Editing a minibinder against a ParB/Sulfiredoxin domain-containing protein

The target, a ParB/Sulfiredoxin domain-containing protein from Actinomycetes, is represented by this sequence: MAISPVHLPTALVARYRAVDRERVGSALVDTPRHLDALTSDIEEHGILTPLNLGFNEEFGTLDGNHRIAVALRLGLESVPVALFAEALSPRPEHARPMRPDDLAVLRHSLESARPRPLTPSGRSRTAGGGPRRR

The starting binder has 94 residues: MEKLTKEKAEEYREVFREILEIIKKGDPESIEEGHKLALDEMDKLLELDLSVEQMVLVTDIYYAFIDYIIYKEPKDAEKAEKAIDKLVEESAKQ

Folding the sequences together gives this model.
């Protein structure tokens, strides 16, 4: 199911940040102090590519560690997130424990972002024009 | 979920200082060891109940370590040490 990104509070999203275990060294030329470059780009254009946050009642799993780091640095109040429900098992290695207050926010945000299917009665009348008593 | 107290932040500071000394040795094996140790400590920090101000400082420490590992300039180690000291100061306010 395709889900439009939602805007979530930066502090909430940052709680689910993980350590990036990418190997450092083999691409040093391609990794200058790029957090500074990303900061300049985001300051000018905002975050254009949504972060990804999977969640359930036990944990949250964030993809977008550099973007959330920049959002914190810049003091951005919110970030765009592709939000989705995630299975309880297996737990990803980089998952962070879910906070109850965050869970409530994430559940409400997910419900608001999901496309709602059209129902036969969603058009404010009985399907096919047949009369219905209620 | 455990908060980051001043006392715990001071413990992290001593560990990070030791890790910085490992990275300063400069040979590839020491740098790889220091990188892994720093990532393990950052993982532990990120599981704590951090304020927004603490999150910013933890982020600064993390990327100063990465910059130091990549570029090996004394100014990056200095950035890490300053951010670590600020984290202890901020944790004392909590």
């Amino acid at each position: 199911m395709a889900i439009s990104p939602v805007h979530l509070p930066t502090a909430l999203v940052a709680r689910y940040r993980a350590v990036d275990r990418e190997r450092v060294g083999s691409a040093l030329v391609d990794t200058p102090r790029h957090l500074d470059a990303l900061t300049s780009d985001i300051e000018e254009h905002g975050i254009l590519t949504p972060l990804n946050l999977g969640f359930n009642e036990e944990f949250g799993t964030l993809d977008g560690n550099h973007r959330i780091a920049v959002a914190l640095r810049l003091g951005l109040e919110s970030v765009p997130v592709a939000l989705f429900a995630e299975a309880l098992s297996p737990r990803p290695e980089h998952a962070r424990p879910m906070r109850p207050d965050d869970l409530a926010v994430l559940r409400h945000s997910l419900e608001s972002a999901r496309p709602r299917p059209l129902t036969p009665s969603g058009r404010s009348r009985t399907a096919g024009g047949g009369p219905r008593r209620r | 979920m455990e908060k980051l107290t001043k006392e715990k932040a001071e413990e992290y500071r001593e560990v990070f200082r030791e890790i910085l000394e490992i990275i300063k040795k400069g040979d590839p094996e020491s740098i790889e060891e220091g990188h892994k140790l720093a990532l393990d400590e950052m993982d532990k920090l990120l599981e704590l109940d951090l304020s927004v101000e603490q999150m910013v400082l933890v982020t600064d420490i993390y990327y100063a370590f990465i910059d130091y590992i990549i570029y090996k300039e004394p100014k990056d180690a200095e950035k890490a040490e300053k951010a670590i000291d600020k984290l202890v100061e901020e944790s004392a306010k909590q």

The site combines a long target loop, bearing Arg17, Val19, Asp20, Arg21 and Arg33, with a helical surface that includes Ala14, Leu35, His66, Ala69 and Leu72. Target Arg96 and Arg99 also contribute. The binder meets the site mainly through helices 2 and 3.

Every structure and outcome here reflects a computed view of the interface rather than a laboratory measurement. Each round edits the best design so far, called the reference, and is judged against it. Edits carry forward only when a variant becomes the new reference.

Round 1. Tyr62→Glu replaces a helix 3 residue that hydrogen-bonds to the backbone of target Asp20. The variant is predicted to be affinity-enhancing and becomes the reference. Glutamate keeps the backbone bond, rests against target Val19 and forms a salt bridge with target Arg17. The gain probably comes from adding a charge pair while preserving the existing bond.

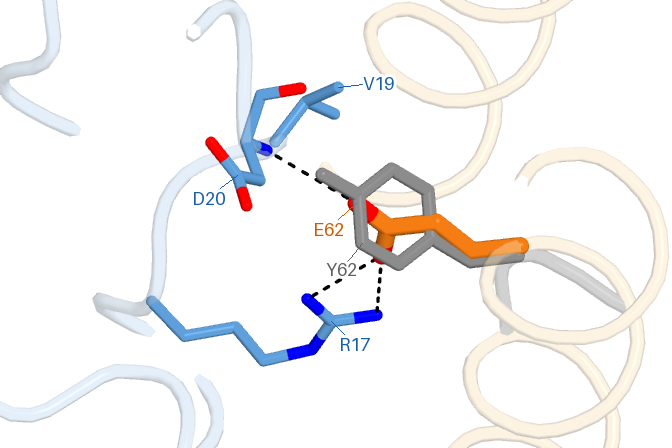
Tyr62→Glu is shown with the old side chain in gray, the new one in orange and target Arg17, Val19 and Asp20 in blue. Dashes in these pictures mark polar contacts in a single prediction; a bond that most other predictions lack is treated as absent in the text.

Round 2. Leu46→Ile/Thr59→Lys alters a helix 2 leucine lying against target Arg17 and Arg96, and a helix 3 threonine that hydrogen-bonds to target Arg17 and touches Ala69. This form is predicted to grip the target far less tightly. Both positions lose contact with Arg17, and the lysine lies across target Ala69 and Leu72, close to Arg73. Charge repulsion is a plausible cause, although the two edits cannot be separated.

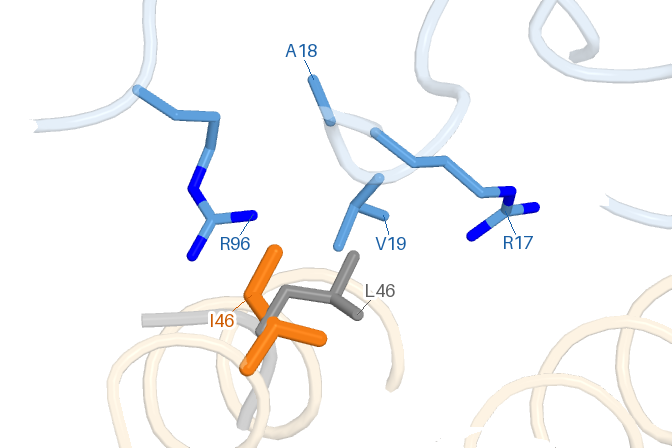
Leu46→Ile is shown beside target Arg17, Ala18, Val19 and Arg96.

Round 3. Thr59→Asp changes only the threonine that meets target Arg17 and Ala69. Relative to the reference, the modelled association is essentially unaltered, and threonine stays. Aspartate turns the hydrogen bond into a salt bridge, while binder Leu46 loses contact with Arg17. Since binder Glu62 already pairs with that arginine, a second acid may add little.

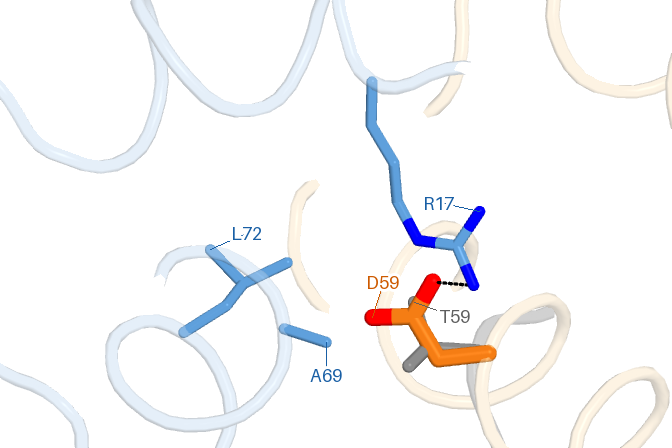
Thr59→Asp is shown with target Arg17, Ala69 and Leu72.

Round 4. Ile70→Glu replaces a residue late in helix 3 that leans on target Val24. The predicted effect on binding is positive, and the edit joins Glu62 in the reference. The new glutamate touches target Ala27 and hydrogen-bonds to its backbone, while binder Met42 gains contact with target Val19. This stretch of loop seems to suit a side chain that can accept a backbone hydrogen bond, which isoleucine cannot.

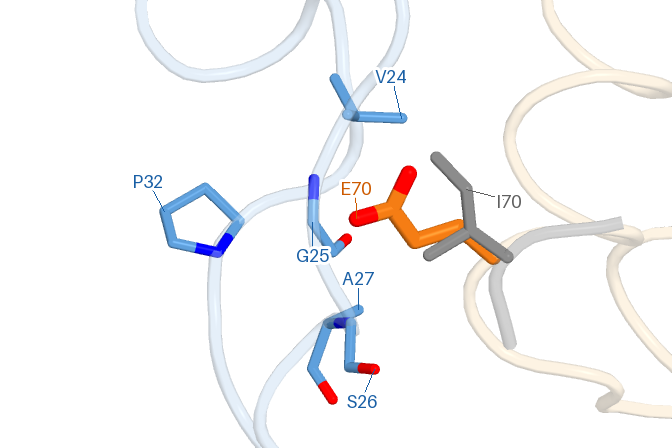
Ile70→Glu is shown near target Val24, Ser26, Ala27 and Pro32.

Round 5. Asp76→Glu lengthens a helix 4 acid that pairs with target Arg33. The variant is predicted to be affinity-lowering. The salt bridge survives, but binder Glu62 loses its packing against target Val19, as do binder Tyr63 and Ile66 against target Asp20. Accommodating the extra methylene group may shift the binder on the loop.

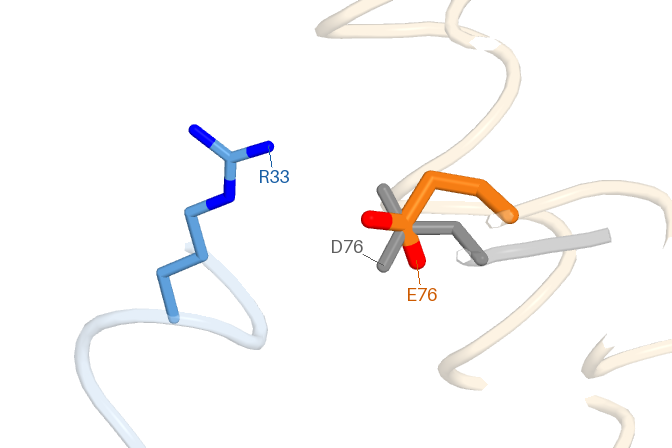
Asp76→Glu is shown with target Arg33.

Round 6. Glu70→Lys reverses the charge of the residue bonded to the backbone of target Ala27. This form is expected to hold the target less tightly. Lysine instead touches target Leu28 and bonds to its backbone, and binder Ile66 parts from target Asp20. A backbone bond alone is apparently insufficient, and positive charge probably suits this arginine-rich site less well.

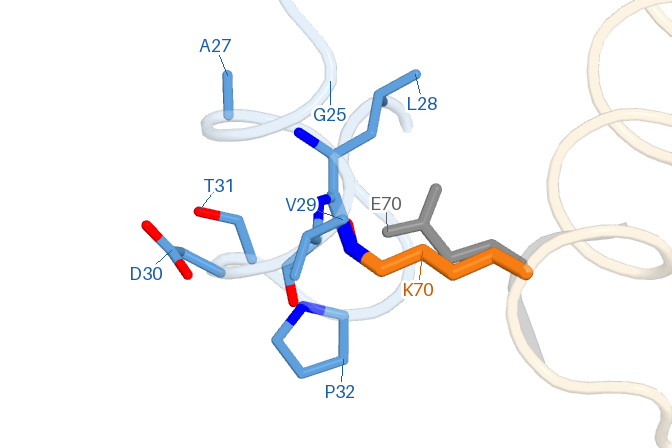
Glu70→Lys is shown beside target Ala27, Leu28 and neighbouring loop residues.

Round 7. Leu46→Glu/Glu62→Asp replaces the leucine touching target Arg17, Val19 and Arg96, and shortens the acid that engages target Arg17, Val19 and Asp20. Relative to the reference, the pair weakens the predicted association. Both new acids form salt bridges with Arg17, and Glu46 also pairs with Arg96, but neither reaches Val19, and the backbone bond to Asp20 disappears. The added charge pairs seem not to repay the lost packing and hydrogen bonding, though neither edit can be blamed alone.

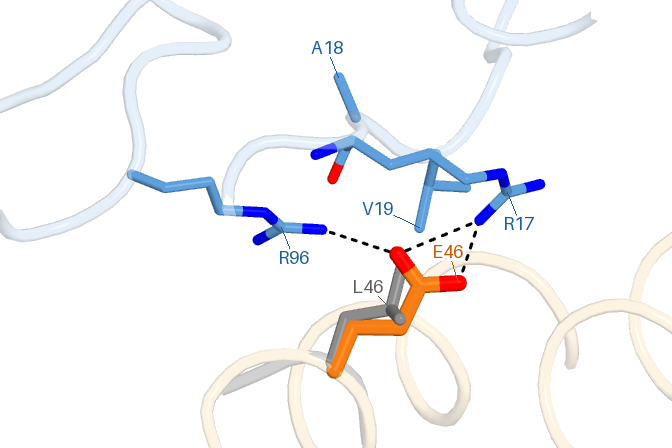
Leu46→Glu is shown among target Arg17, Ala18, Val19 and Arg96.

Round 8. Tyr71→Leu replaces a helix 3 residue that touches target Ala27 and Arg33 and hydrogen-bonds to the backbone of Pro32. The computed effect on binding is roughly neutral, so tyrosine stays. Leucine gives up the bond but lies against Pro32 and Arg33. Binder Asp67 and Glu70 gain salt bridges with target Arg33 and Arg23, respectively, which may compensate.

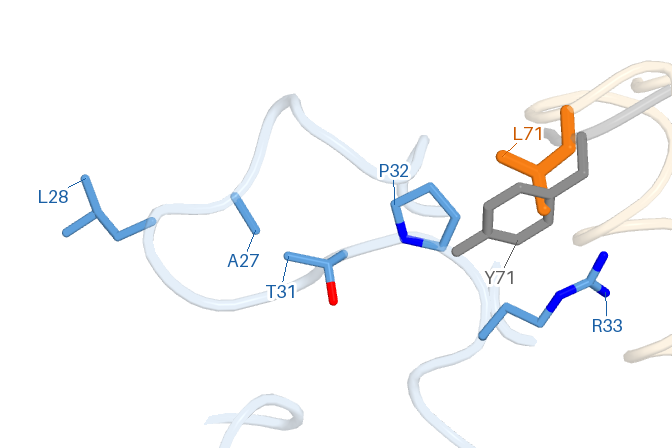
Tyr71→Leu is shown near target Ala27, Pro32 and Arg33.

Round 9. Thr59→Trp puts an indole ring where threonine bonds to target Arg17 and touches Ala69. The variant is predicted to be strongly affinity-lowering. Tryptophan spreads over target Ala14, Arg17, Ile68, Ala69 and Leu72, but the hydrogen bond is gone, and binder Met42 and Leu46 lose contact with target Val19. The ring probably acts as a wedge, making its own contacts at the expense of those from helix 2.

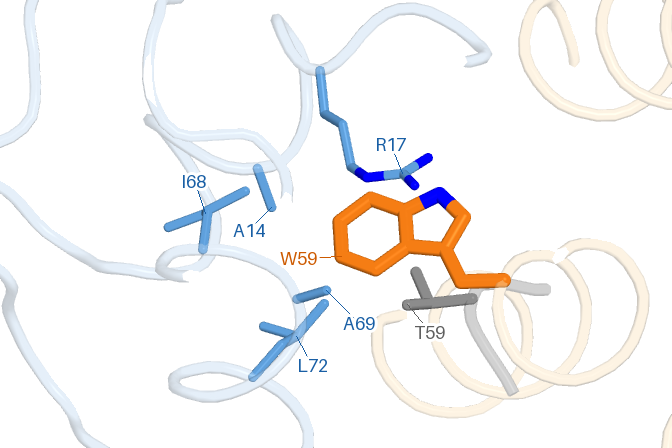
Thr59→Trp is shown among target Ala14, Arg17, Ile68, Ala69 and Leu72.

Round 10. Asp43→Pro/Tyr63→Trp changes a helix 2 acid paired with target Arg21 and Arg96, and a helix 3 tyrosine that bonds to target Asp20 and rests on Leu35, His66 and Ala69. This form is modelled as gripping much less tightly. Proline keeps only a contact with target Val19, and binder Asp40 also loses its bridge to Arg21. Tryptophan leaves Asp20 and His66 and reaches target Arg73. Lost charge pairs, helix strain from proline and the larger ring could all contribute.

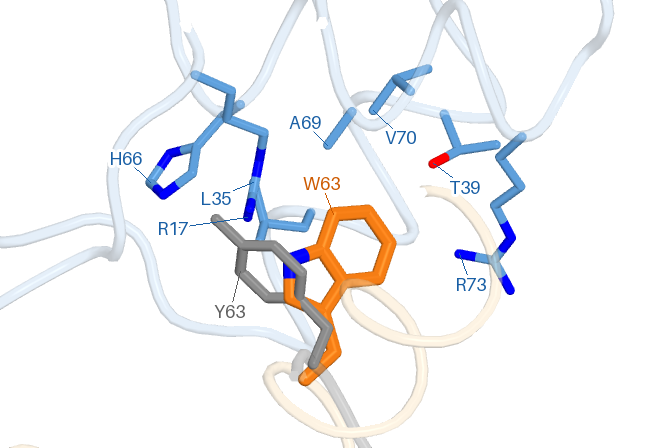
Tyr63→Trp is shown with target Leu35, His66, Ala69 and Arg73.

Round 11. Asp49→His/Tyr71→Phe alters a binder loop acid paired with target Arg99, and the tyrosine that meets target Ala27, Pro32 and Arg33. Compared with the reference, the modelled association is weaker. Histidine hydrogen-bonds to Arg99 in place of the salt bridge, and phenylalanine touches only Arg33. Because leucine is tolerated at position 71, the lost charge at 49 is the likelier cause, but it is not tested alone.

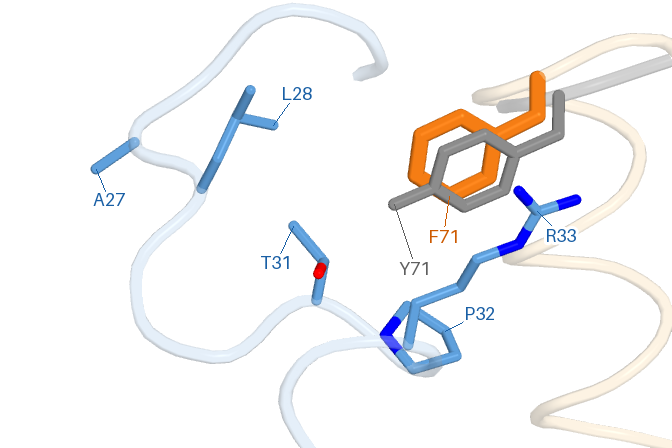
Tyr71→Phe is shown beside target Ala27, Pro32 and Arg33.

Round 12. Asp67→Asn neutralizes a helix 3 residue that lies against target Arg33 and bonds to the backbone of His34. The predicted effect on binding is negative. Asparagine touches target Pro32 instead, and target Asp20 loses its bond to binder Tyr63 and its contact with binder Ile66. As the two side chains are similar in size, the carboxylate itself probably helps to position the loop.

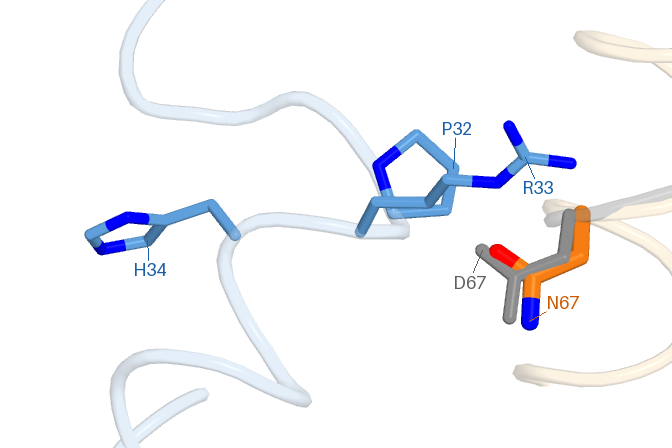
Asp67→Asn is shown with target Pro32, Arg33 and His34.

Round 13. Val58→Trp enlarges a helix 3 residue that only grazes target Arg17. The variant is computed to be sharply affinity-lowering. The ring settles against target Arg17 and Val19, while binder Leu46 and Met42 lose their respective contacts with those residues and binder Asp43 loses its bridge to target Arg96. The added bulk appears to displace helix 2 from its usual partners.

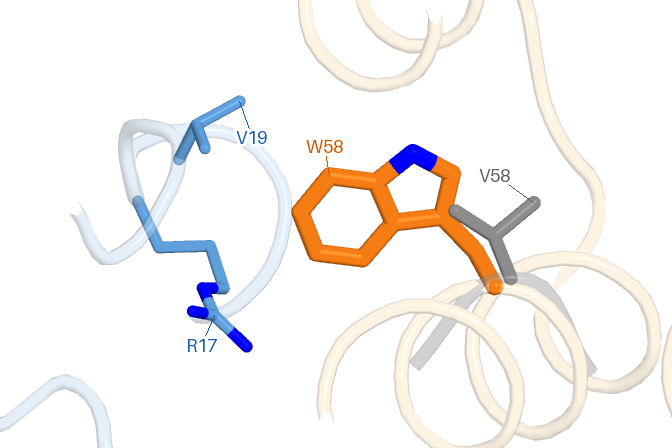
Val58→Trp is shown beside target Arg17 and Val19.

Round 14. Leu39→Asn/Met55→Val changes a helix 2 leucine resting on target Val19 and Arg21, and a helix 3 methionine spanning target Ala11, Ala14 and Leu72. This form is predicted to hold the target far less tightly. Asparagine keeps the same neighbours but offers them a polar surface, while the shorter valine scarcely reaches Ala14 and Leu72. Either edit, or both, may cost hydrophobic burial.

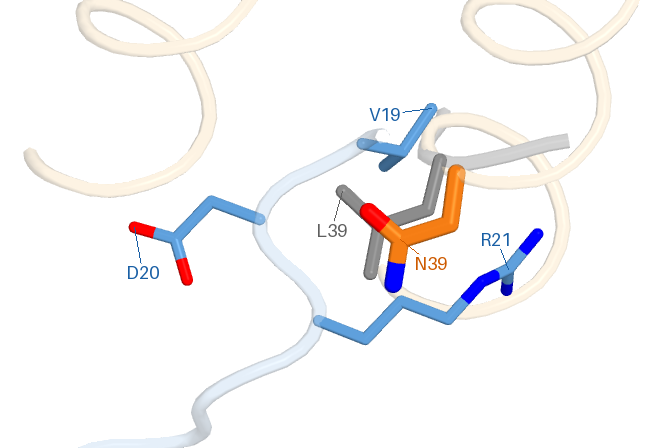
Leu39→Asn is shown with target Val19, Asp20 and Arg21.

Round 15. Glu62→Phe exchanges the acid that engages target Arg17, Val19 and Asp20 for an aromatic ring. Relative to the reference, the edit greatly weakens the predicted association. Only the Val19 contact remains, and binder Tyr63 also loses its bond to Asp20. Phenylalanine can make neither the salt bridge nor the backbone bond, which suggests that these polar interactions account for much of glutamate's value.

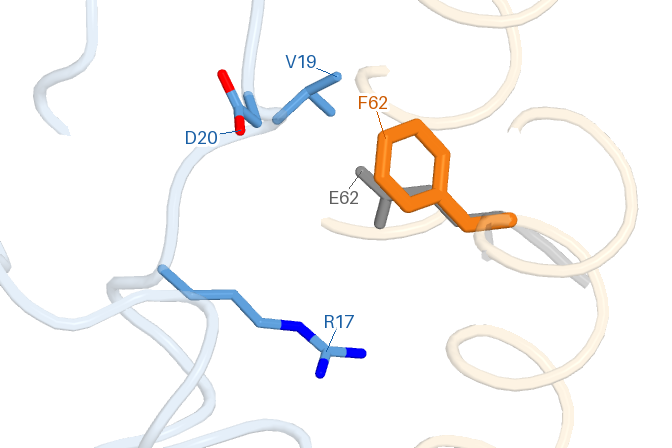
Glu62→Phe is shown near target Arg17, Val19 and Asp20.

Round 16. Met1→Pro/Val58→Ser changes the binder's first residue, which touches target Arg99, and the valine at the edge of target Arg17. The expected effect on binding is positive, and both edits enter the reference. Proline still touches Arg99, and serine only brushes Arg17. Binder Met42 and Leu46 lose contact with target Val19, and binder Thr59 loses its bond to Arg17. These contacts do not explain the gain, and neither edit can take sole credit.

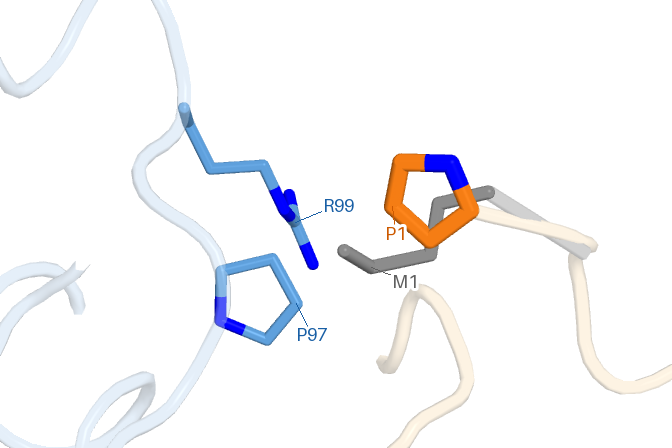
Met1→Pro is shown with target Pro97 and Arg99.

Round 17. Tyr63→Asp replaces the residue that bonds to target Asp20 and lies against Leu35 and His66. The variant is predicted to be strongly affinity-lowering. Aspartate trades all these contacts for a salt bridge with target Arg73, and binder Met55 leaves target Leu72. Even at a basic site, a charge pair seems a poor substitute for a well-fitted ring and its hydroxyl group.

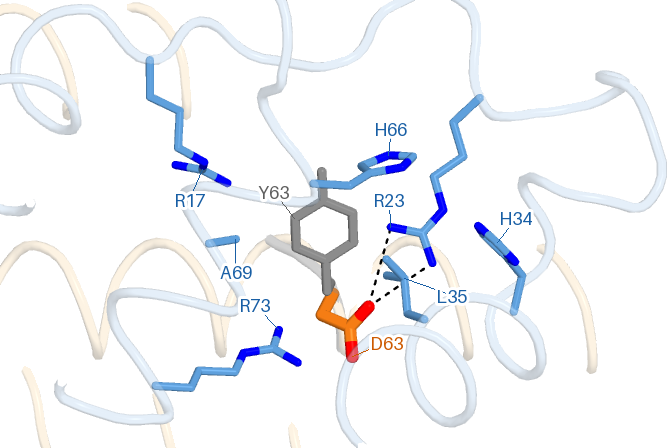
Tyr63→Asp is shown among target Leu35, His66, Ala69 and Arg73.

Round 18. Ser58→Arg places a long, basic side chain where serine brushes target Arg17. This form is expected to grip much less tightly. The new arginine brings its charge close to that of Arg17, so repulsion is likely. Given the result with tryptophan, size may also count against it.

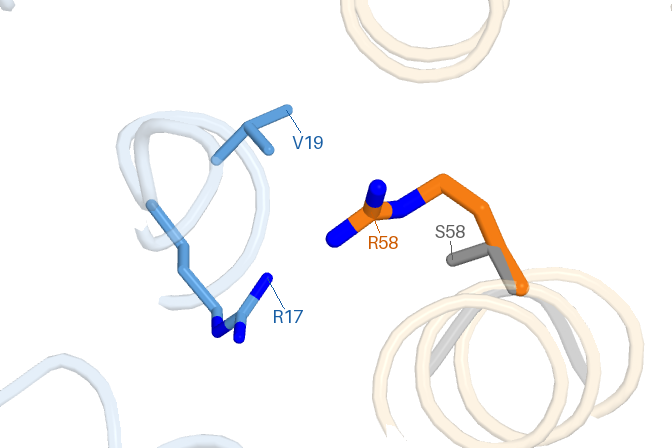
Ser58→Arg is shown beside target Arg17 and Val19.

Round 19. Ile66→Val/Asp76→Leu shortens a helix 3 residue touching target Asp20 and makes the helix 4 partner of target Arg33 nonpolar. Relative to the reference, the predicted association is far weaker. The variant cannot be placed reliably on the target, so its contacts are unknown. Leucine cannot form the salt bridge and valine offers less packing surface, and either change may matter.

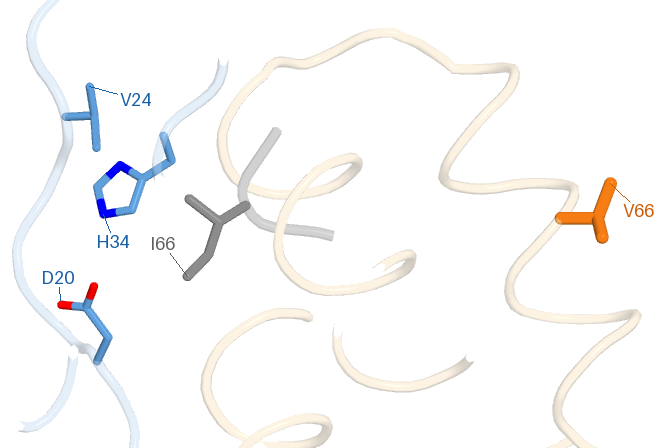
Ile66→Val is shown near target Asp20, Val24 and His34, with the variant laid onto the reference's pose.

The best design overall comes from round 16 and carries Met1→Pro/Val58→Ser/Tyr62→Glu/Ile70→Glu. It is predicted to bind far better than the starting design, and its interface is modelled with confidence.

Its sequence is: PEKLTKEKAEEYREVFREILEIIKKGDPESIEEGHKLALDEMDKLLELDLSVEQMVLSTDIEYAFIDYIEYKEPKDAEKAEKAIDKLVEESAKQ

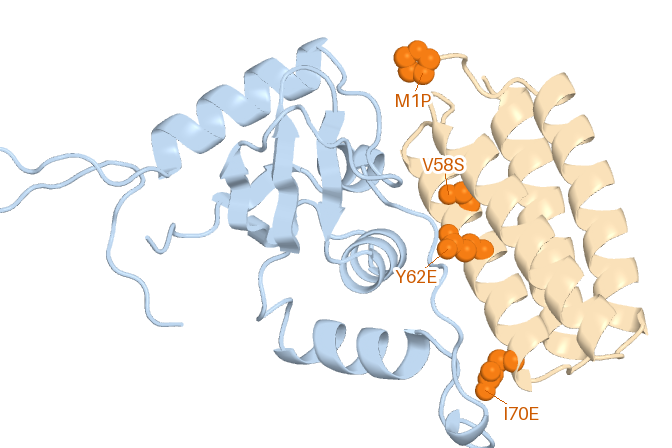
The final complex is shown with the target in pale blue, the binder in pale orange and the side chains that differ from the start as orange spheres.

For this target, the predictions favor an acidic binder face with closely fitted hydrophobic residues. Binder Asp40 and Asp43 pair with target Arg21, Asp43 also with Arg96, Asp49 with Arg99, and Glu73 and Asp76 with Arg33. Length matters as well as charge. Glutamate is preferred at binder position 62, where it reaches target Arg17, Val19 and the Asp20 backbone together, whereas aspartate does better than glutamate at 76. Aspartate also outperforms asparagine at 67. Glutamate is the favored residue at 70, although in the final model it rests on target Val24 without its earlier backbone bond.

For packing, the predictions favor binder Tyr63 against target Asp20, Leu35 and His66. On the evidence of a paired edit, they also favor binder Leu39 against target Val19 and binder Met55 against target Ala14 and Leu72. Binder positions 58 and 59 do best with small side chains, while 71 accepts tyrosine or leucine. The changes to avoid are positive charge at 58, 70 and probably 59, bulky rings at 58 and 59, and new salt bridges that come at the cost of existing packing and hydrogen bonds.